# A minibinder against a GIY-YIG domain-containing protein

The starting design was a helical minibinder of 66 residues, set against an arginine-rich face of a GIY-YIG domain-containing protein from Pseudomonadota.

Target sequence: MMTNAACDSGTMTCIRFSEIERYVPALPGLYEIYKDDGAALKVGIGVNLRKRLIQHRKSRQSRLILRAGGDWNNPADVRSAQSILAKHLYFAGSIDGYDLRAEAGRQAFLEERCYIRFRITSSREEARSLERVLEAGGAFPFQGRVNPER

Starting binder: MNFTEEELEDKYTAFVAREYDAGKFDGSLDDLYRAFAADIGLPPTQEAVDEFYDIFQVSEDDIFDR

Co-folded model of the target and the binder:
Amino acid sequence: MMTNAACDSGTMTCIRFSEIERYVPALPGLYEIYKDDGAALKVGIGVNLRKRLIQHRKSRQSRLILRAGGDWNNPADVRSAQSILAKHLYFAGSIDGYDLRAEAGRQAFLEERCYIRFRITSSREEARSLERVLEAGGAFPFQGRVNPER
Amino acid sequence: MNFTEEELEDKYTAFVAREYDAGKFDGSLDDLYRAFAADIGLPPTQEAVDEFYDIFQVSEDDIFDR
């Protein structure tokens, strides 16, 4: 697990998903999610950063919605009501031996193999501006539309 | 508001599913939240919309698959 000292070299704080309630304030901000090996996964924002990260951690399977007549294997037929991260993980299927098609597998993966970097901002608008810059950099594969290719 | 957050999340998920099936995802998240307020019998005010932003924390990216 990366230490807070290693993550505090800049303006961002680094924590485990299990530590959200302890360290993440209920304030606007930006977050980045990484695997323990340093691979970037997702950037995002929240008006209440603590609540947003908890939503990703515990996003229920019922929050993934299949359209009528749709196919669970087709990302175009599935919408997220809560966590686009959960949708991206679902369609990734398996990472590091975790079954990401299952709610419990996604939660375990996030808690056991990932870390969060986050930064408090003065507003959601400031956080969104930073998010757009980071999205444009292309380092975060779990952004926006789940791509059916690959 | 007389609903717990969990009840609201459940109602919201069902509402989103119906809107998705109806092909109605062509507005803003504000528009969706106003429609959701009406769906559960609340006035579709900005106050209700602001409360839903606080409760659900979702972004347009989460809902509209953009």

The binder's first helix paired acidic side chains with target Lys51, Arg60 and Arg63, and rested against target Ile65. The end of helix 3 and the following loop met the target between Val47 and Gln55. Helix 4 and the tail lay beside target Arg79, Ile84 and Arg145.

All structures and binding effects here are computed and would need to be confirmed by experiment. Each round was compared with the parent, the best design up to that point. Mutations always refer to the binder.

## The helices and their target partners

Round 1 tested Y20F/I63V. Binder Tyr20 had rested against target Arg67, Asp77 and Arg79 and hydrogen-bonded to the backbone of Ala76 and Asp77. Binder Ile63 had touched target Ala81, with a backbone hydrogen bond to Arg79. The predicted effect was positive, and the variant became the parent. Phe20 gave up the hydrogen bonds but added contact with target Val78, while Val63 only grazed the target. The ring probably mattered more than its hydroxyl, although neither mutation was tested alone.

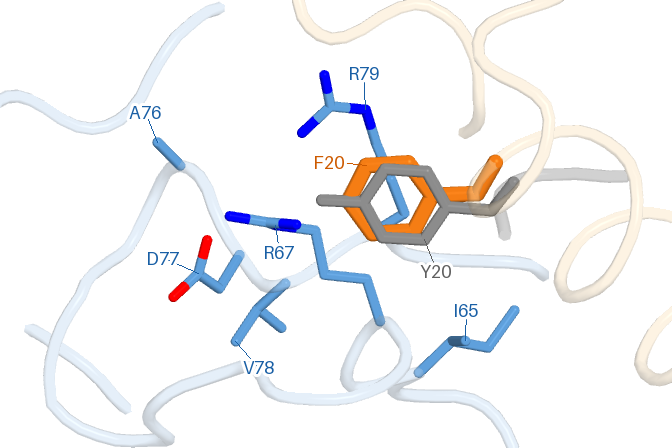
Y20F beside target Arg67, Asp77, Val78 and Arg79, with the old side chain in gray, the new one in orange and target residues in blue. Dashes in these pictures mark polar contacts in a single prediction; the text counts only contacts that most of the models share.

Round 2 introduced E5Y/V63R. Binder Glu5 had formed a salt bridge with target Lys51, and Val63 had brushed target Arg79 and Ser80. The pair was expected to hurt and was dropped. Tyr5 scarcely reached target Gln82, and Arg63 found no steady partner. Binder Asp54 took over the bridge to Lys51, but a positive charge near target Arg79 may have been unfavorable.

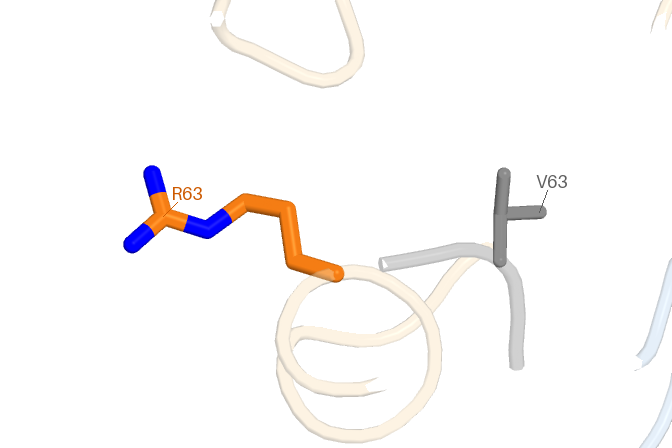
V63R, with the old binder laid onto the new pose and no target residue close enough to draw.

Round 3 combined Y12F/D54E/D61E. Binder Tyr12 had lightly touched target Ala81, the backbone of Asp54 had bonded to target Lys51, and Asp61 had sat near the like charge of target Glu131. These mutations were expected to help, and all were carried forward. Positions 12 and 54 kept their contacts. Glu61 reached target Lys42 with a salt bridge, touched Ile84 and Gly144, and bonded to the Gly144 backbone. Its extra length may have contributed, although target Glu131 and Glu135 lay close by.

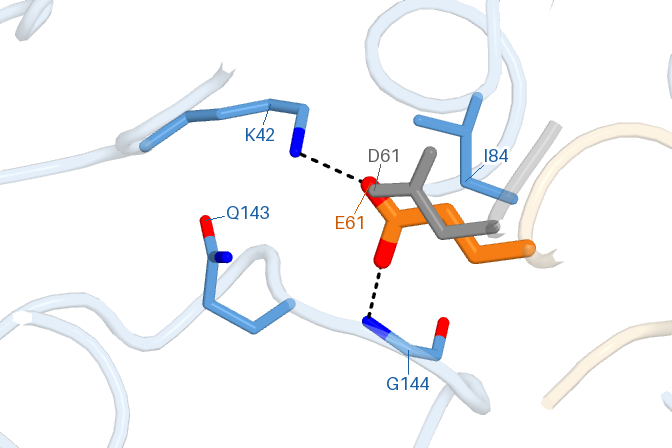
D61E with target Lys42, Ile84, Gln143 and Gly144.

Round 4 made the single mutation D62A. Binder Asp62 had formed a salt bridge with target Arg52, touched Ile84 and hydrogen-bonded to the backbone of Ser80 and Ile84. The predicted effect was positive, so Ala62 joined the parent. It kept the backbone bond to target Ser80 and nestled against Ser80 and Ile84. Burying a carboxylate means stripping away its water, and the aspartate's polar contacts may not have repaid that cost.

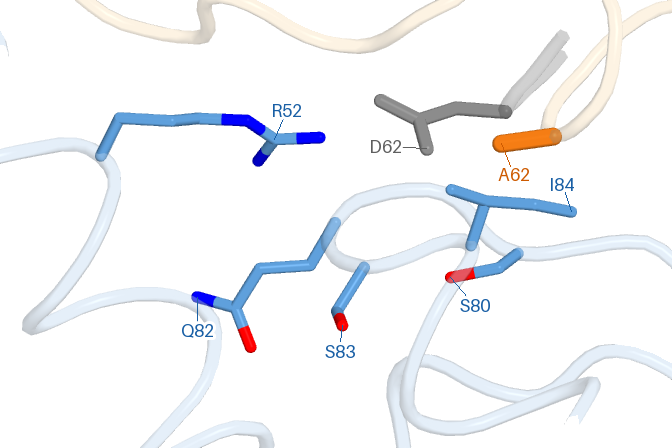
D62A among target Arg52, Ser80, Ser83 and Ile84.

## The acidic face of helix 1 and the end of helix 4

In round 5, the mutations were E6D/V63W. Binder Glu6 had paired with target Arg60, and the Val63 backbone had bonded to target Arg79. The predicted effect was strongly negative, and the parent stayed. Asp6 lost the salt bridge, while Trp63 made only glancing contact with Arg79. The shorter acid plausibly lacked reach, and the bulky indole may have disturbed neighboring packing.

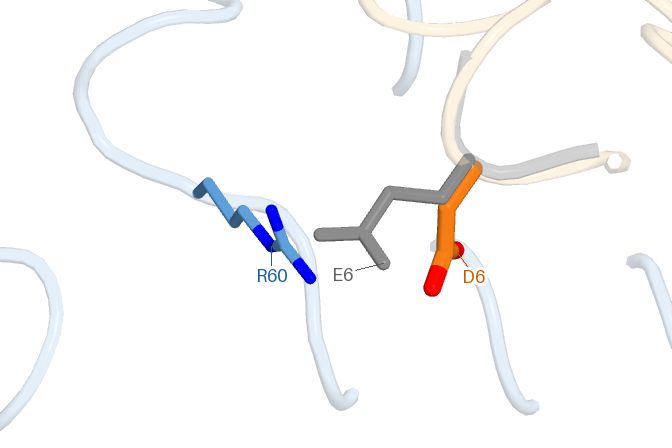
E6D next to target Arg60.

Round 6 tried D10G/T13D/V63Q. Binder Asp10 had formed a salt bridge with target Arg63. Thr13 had hydrogen-bonded to that arginine and lain against it and target Ile65 and Ala81, while Val63 had made its backbone bond to target Arg79. The set was expected to hurt greatly and was discarded. The binder could no longer be placed with confidence, so its contacts were unknown. Glycine may have weakened the helix, and aspartate may have suited the partly nonpolar site of Thr13 poorly.

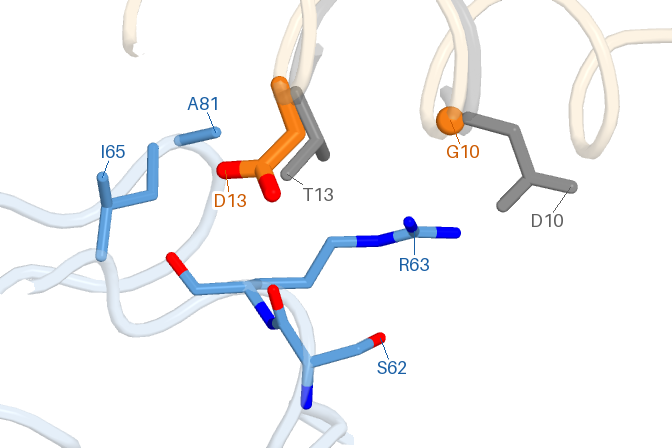
T13D and D10G, laid onto the earlier design's pose, with target Ser62, Arg63, Ile65 and Ala81.

Round 7 brought I55L/V63N/F64D. The backbones of binder Ile55 and Val63 had bonded to target Gln55 and Arg79, respectively, and Phe64 had skimmed that arginine. With a strongly negative predicted effect, the variant was set aside. The binder shifted and lost those bonds, along with the one from Ala62 to target Ser80. Asp64 formed salt bridges with target Arg124 and Arg128, which apparently could not make up for the losses.

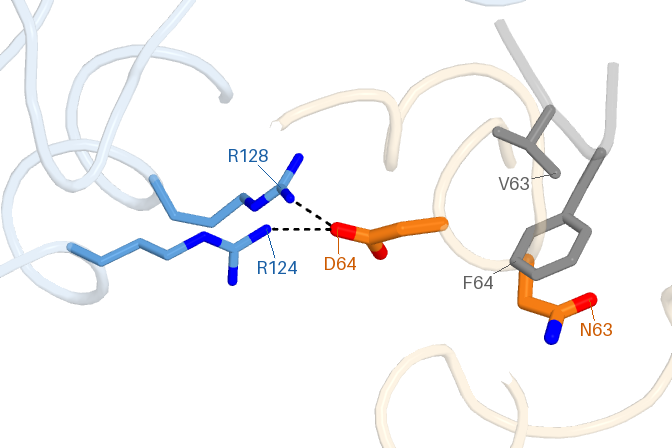
F64D and V63N with target Arg124 and Arg128, the old binder laid onto the new pose.

## Around target Arg79 and Ile65

Round 8 examined F25M, in a binder loop where Phe25 had leaned on target Arg79. The predicted effect was about neutral, and the parent kept phenylalanine. Met25 made no lasting contact with the target, suggesting that the ring's contact had contributed little.

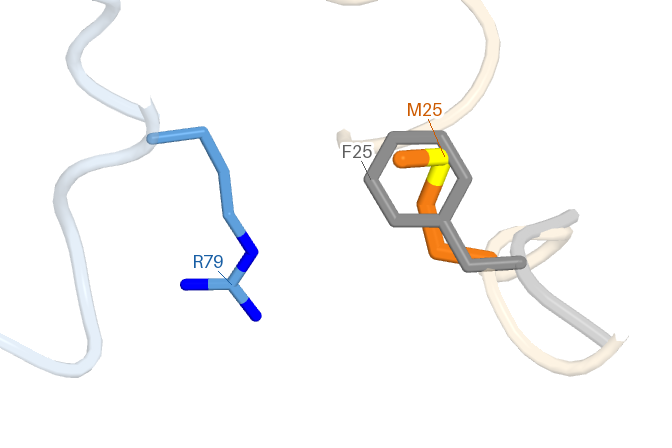
F25M near target Arg79.

Round 9 tested A17Y/F64Y. Binder Ala17 had only just reached target Ile65, as Phe64 had target Arg79. The pair was expected to hurt substantially and was not kept. Tyr17 settled against Ile65 while Tyr64 stayed peripheral, but packing was lost between binder Phe12 and target Ala81, and between binder Asp21 and target Ala68. A large ring at position 17 may have kept helix 1 from seating closely.

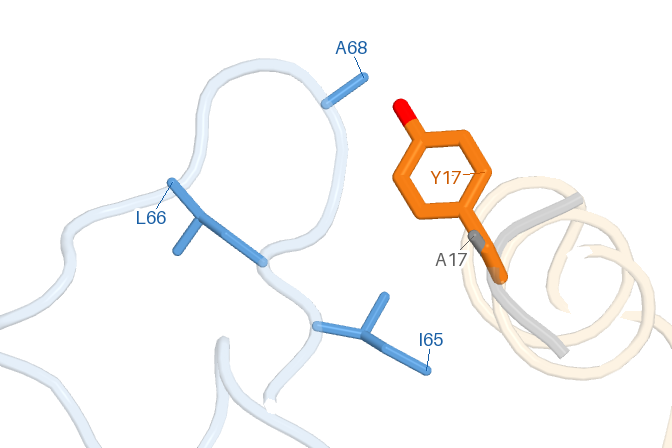
A17Y with target Ile65, Leu66 and Ala68.

Round 10 isolated F64Y, at the ring that had grazed target Arg79. The predicted effect was negative, leaving the parent in place. Tyr64 touched that arginine just as lightly, so the contacts did not explain the loss. The penalty was smaller than in round 9, implying that A17Y had added a cost there.

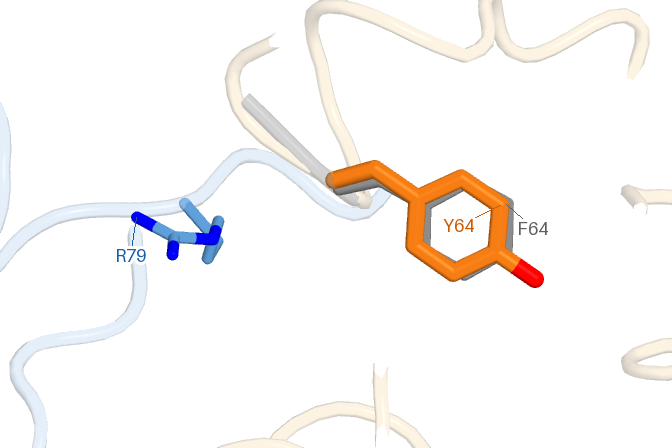
F64Y beside target Arg79.

## The Gln57 loop and its neighbors

Round 11 introduced E54F/Q57G. Binder Glu54 had touched target Val47. Gln57 had fitted against target Val47, Asn48 and Arg52, hydrogen-bonding to the backbone of Val47 and Asn48. The variant was expected to hurt and was dropped. Phe54 contacted target Asn48, while Gly57 retained only a bond from its own backbone to Arg52. Loss of the glutamine side chain was a likely cause, though its effect was not isolated.

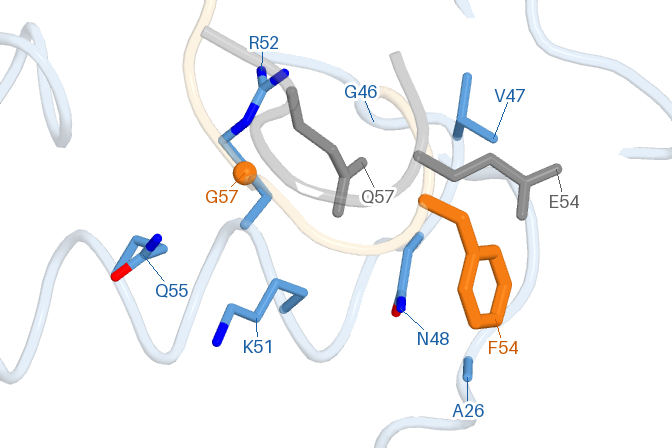
Q57G and E54F with target Val47, Asn48, Lys51, Arg52 and Gln55.

Round 12 combined Q57N/A62M/D65Y. Binder Gln57 had held the target backbone at Val47 and Asn48, and Ala62 had sat against target Ser80 and Ile84. Asp65 had formed salt bridges with target Arg79, Lys87 and Arg145. The predicted effect was strongly negative, and nothing was carried forward. In a shifted pose, Asn57 kept its bonds to Val47 and Asn48, but Met62 and Tyr65 hardly met the target. Crowding at position 62 and the missing charge at 65 could both have contributed.

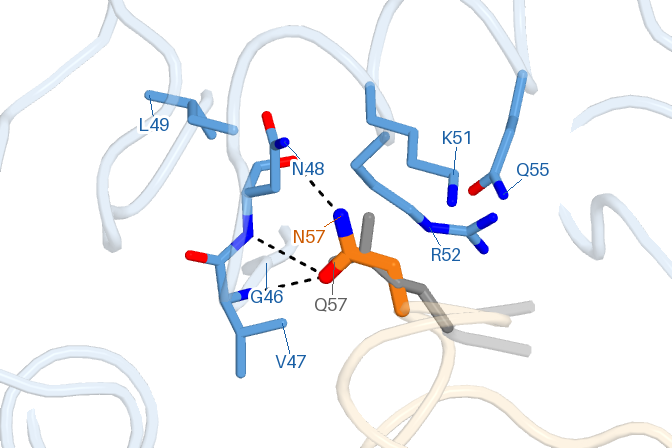
Q57N among target Val47, Asn48 and Arg52.

For round 13, the mutations were D21P/Q57V/E61Y. Binder Asp21 had bonded to the backbone of target Ala68, and Gln57 to that of Val47 and Asn48. Glu61 had rested on target Ile84 and Gly144. The combination was expected to hurt severely, and the parent remained. No reliable binding arrangement emerged. Proline can disrupt a helix and valine cannot make side-chain hydrogen bonds, but the cause could not be assigned.

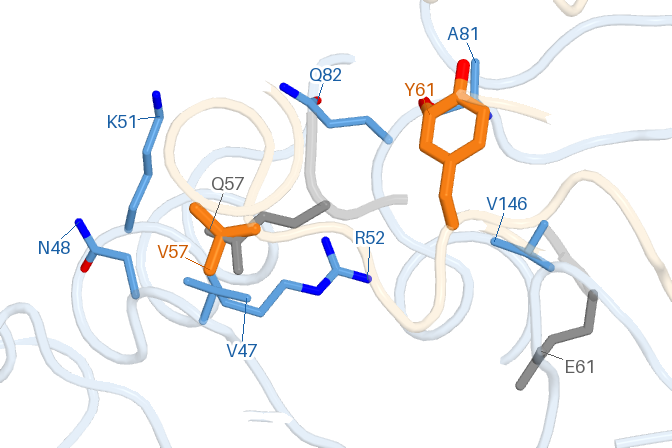
Q57V and E61Y with target Val47, Asn48, Arg52, Gln82 and Val146.

Round 14 tried E9A/Q57N. Binder Glu9 had made only faint contacts in the parent, including one with target Arg63, whereas Gln57 had engaged target Val47, Asn48 and Arg52. A negative predicted effect ruled the pair out. Ala9 still brushed Arg63, and Asn57 bonded to the backbone of Asn48 but no longer to Val47. The shorter amide may have spanned this site less reliably, although it had done so in round 12.

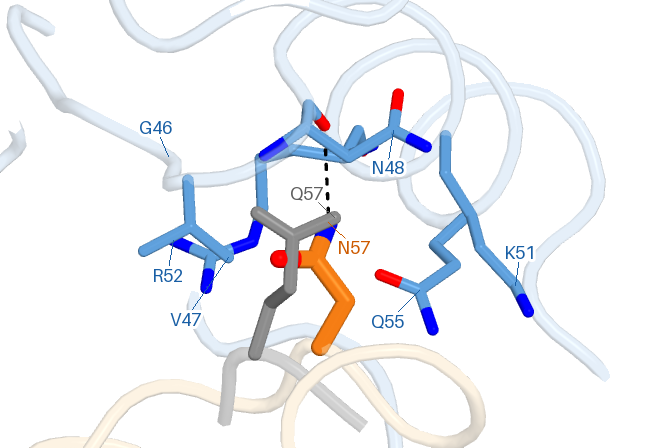
Q57N beside target Val47, Asn48, Lys51 and Arg52.

## Helix 4 and the tail

Round 15 tested V63A alone. The backbone of binder Val63 had hydrogen-bonded to target Arg79. The mutation was expected to hurt, so valine stayed. Ala63 lost that bond and merely skirted target Arg79 and Ser80. A branched nonpolar side chain may have helped position this stretch of backbone, even with little packing against the target.

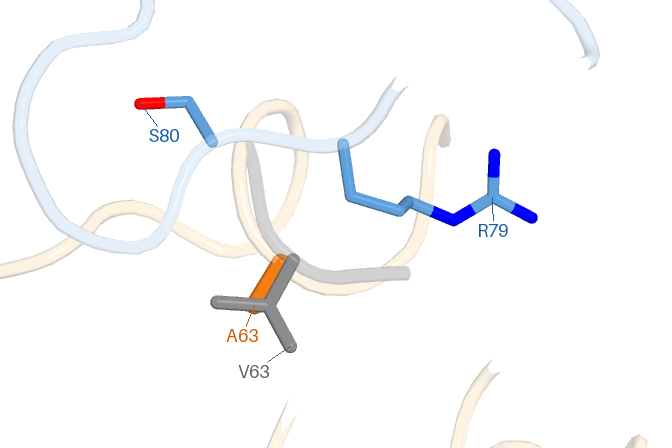
V63A with target Arg79 and Ser80.

Round 16 brought E9K/E54L/A62D. Binder Glu9 had lain loosely near target Arg63, Glu54 against target Val47, and Ala62 against target Ser80 and Ile84. The predicted effect was negative, and the parent was retained. The backbones of Lys9 and Leu54 bonded to target Arg63 and Lys51, respectively, and Asp62 regained its salt bridge with target Arg52 along with further hydrogen bonds. As in round 4, these polar contacts may not have paid for burying the acid. Lysine near a basic surface could also have been costly.

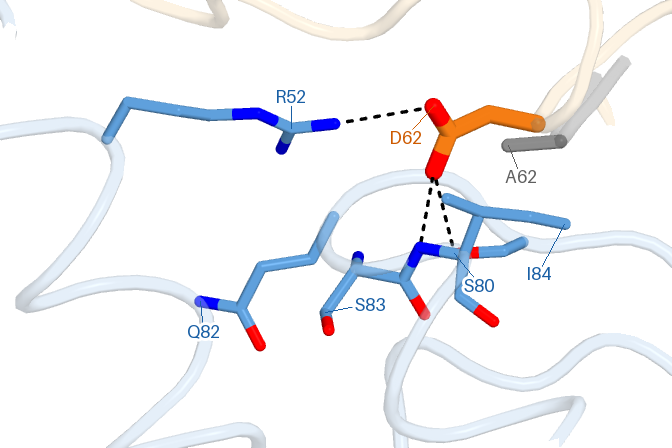
A62D among target Arg52, Ser80, Ser83 and Ile84.

Round 17 reversed a charge with R66E. Binder Arg66, the last residue, had made slight contact with target Arg145. This was expected to hurt greatly, and arginine was kept. Glu66 touched Arg145 just as weakly and formed no salt bridge despite its opposite charge. The contacts offered no explanation for so large an effect.

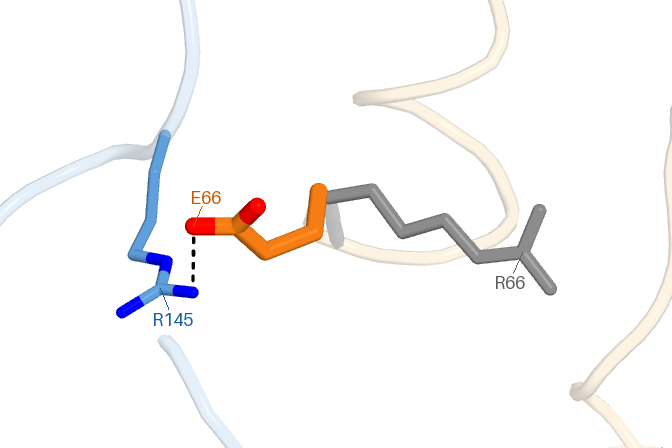
R66E near target Arg145.

Round 18 tested V58L/E61D/V63I. Binder Val58 had contacted target Ala81 and Gln82, Glu61 had touched target Ile84 and Gly144, and the Val63 backbone had bonded to target Arg79. Little change was expected, and the parent stood. Leu58 kept the same partners, while Asp61 and Ile63 made only light contacts and Ala62 lost its hold on target Ser80. The similar chemistry of the replacements may have made them tolerable despite these losses.

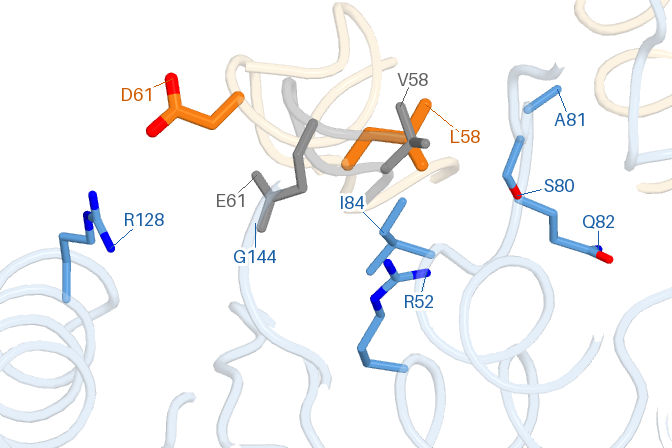
V58L and E61D with target Ala81, Gln82, Ile84, Arg128 and Gly144.

## The whole interface

The best design was the variant from round 4, carrying Y12F/Y20F/D54E/D61E/D62A/I63V. Its predicted binding was far better than that of the start, and its interface was modelled with confidence.

Final binder: MNFTEEELEDKFTAFVAREFDAGKFDGSLDDLYRAFAADIGLPPTQEAVDEFYEIFQVSEEAVFDR

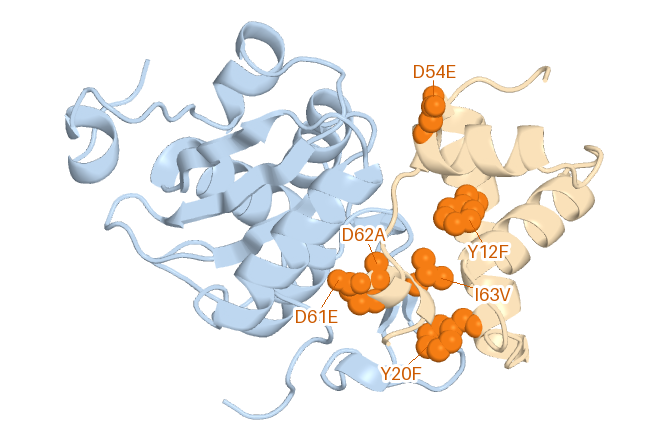
The final complex, with the target in pale blue, the binder in pale orange and side chains that differ from the start as orange spheres.

The predictions favored acidic binder residues facing the target's basic ones: Glu5 at Lys51, Glu6 at Arg60, Asp10 at Arg63, and Asp65 among Arg79, Lys87 and Arg145. Along helix 1, compact Thr13 and Val16 covered target Ile65, an aromatic ring at position 20 lay against target Arg67 and Arg79, and Asp21 bonded to target Ala68. In the loop after helix 3, the long amide of Gln57 suited the target backbone at Val47 and Asn48. These preferences rested on modelled contacts and combined mutations, so their individual weights remained uncertain.

Single mutations gave firmer guidance at the binder's C-terminal end, favoring a small nonpolar alanine over aspartate at 62, branched valine over alanine at 63, phenylalanine over tyrosine at 64, and arginine over glutamate at 66. Methionine at 25 was tolerated, as were conservative changes made together at 58, 61 and 63. The predictions disfavored variants that put bulky side chains at 17 or 62, placed large or polar ones at 63, shortened Gln57, or removed the acidic anchors. They also gave no assured reward for an added salt bridge, even on this basic surface.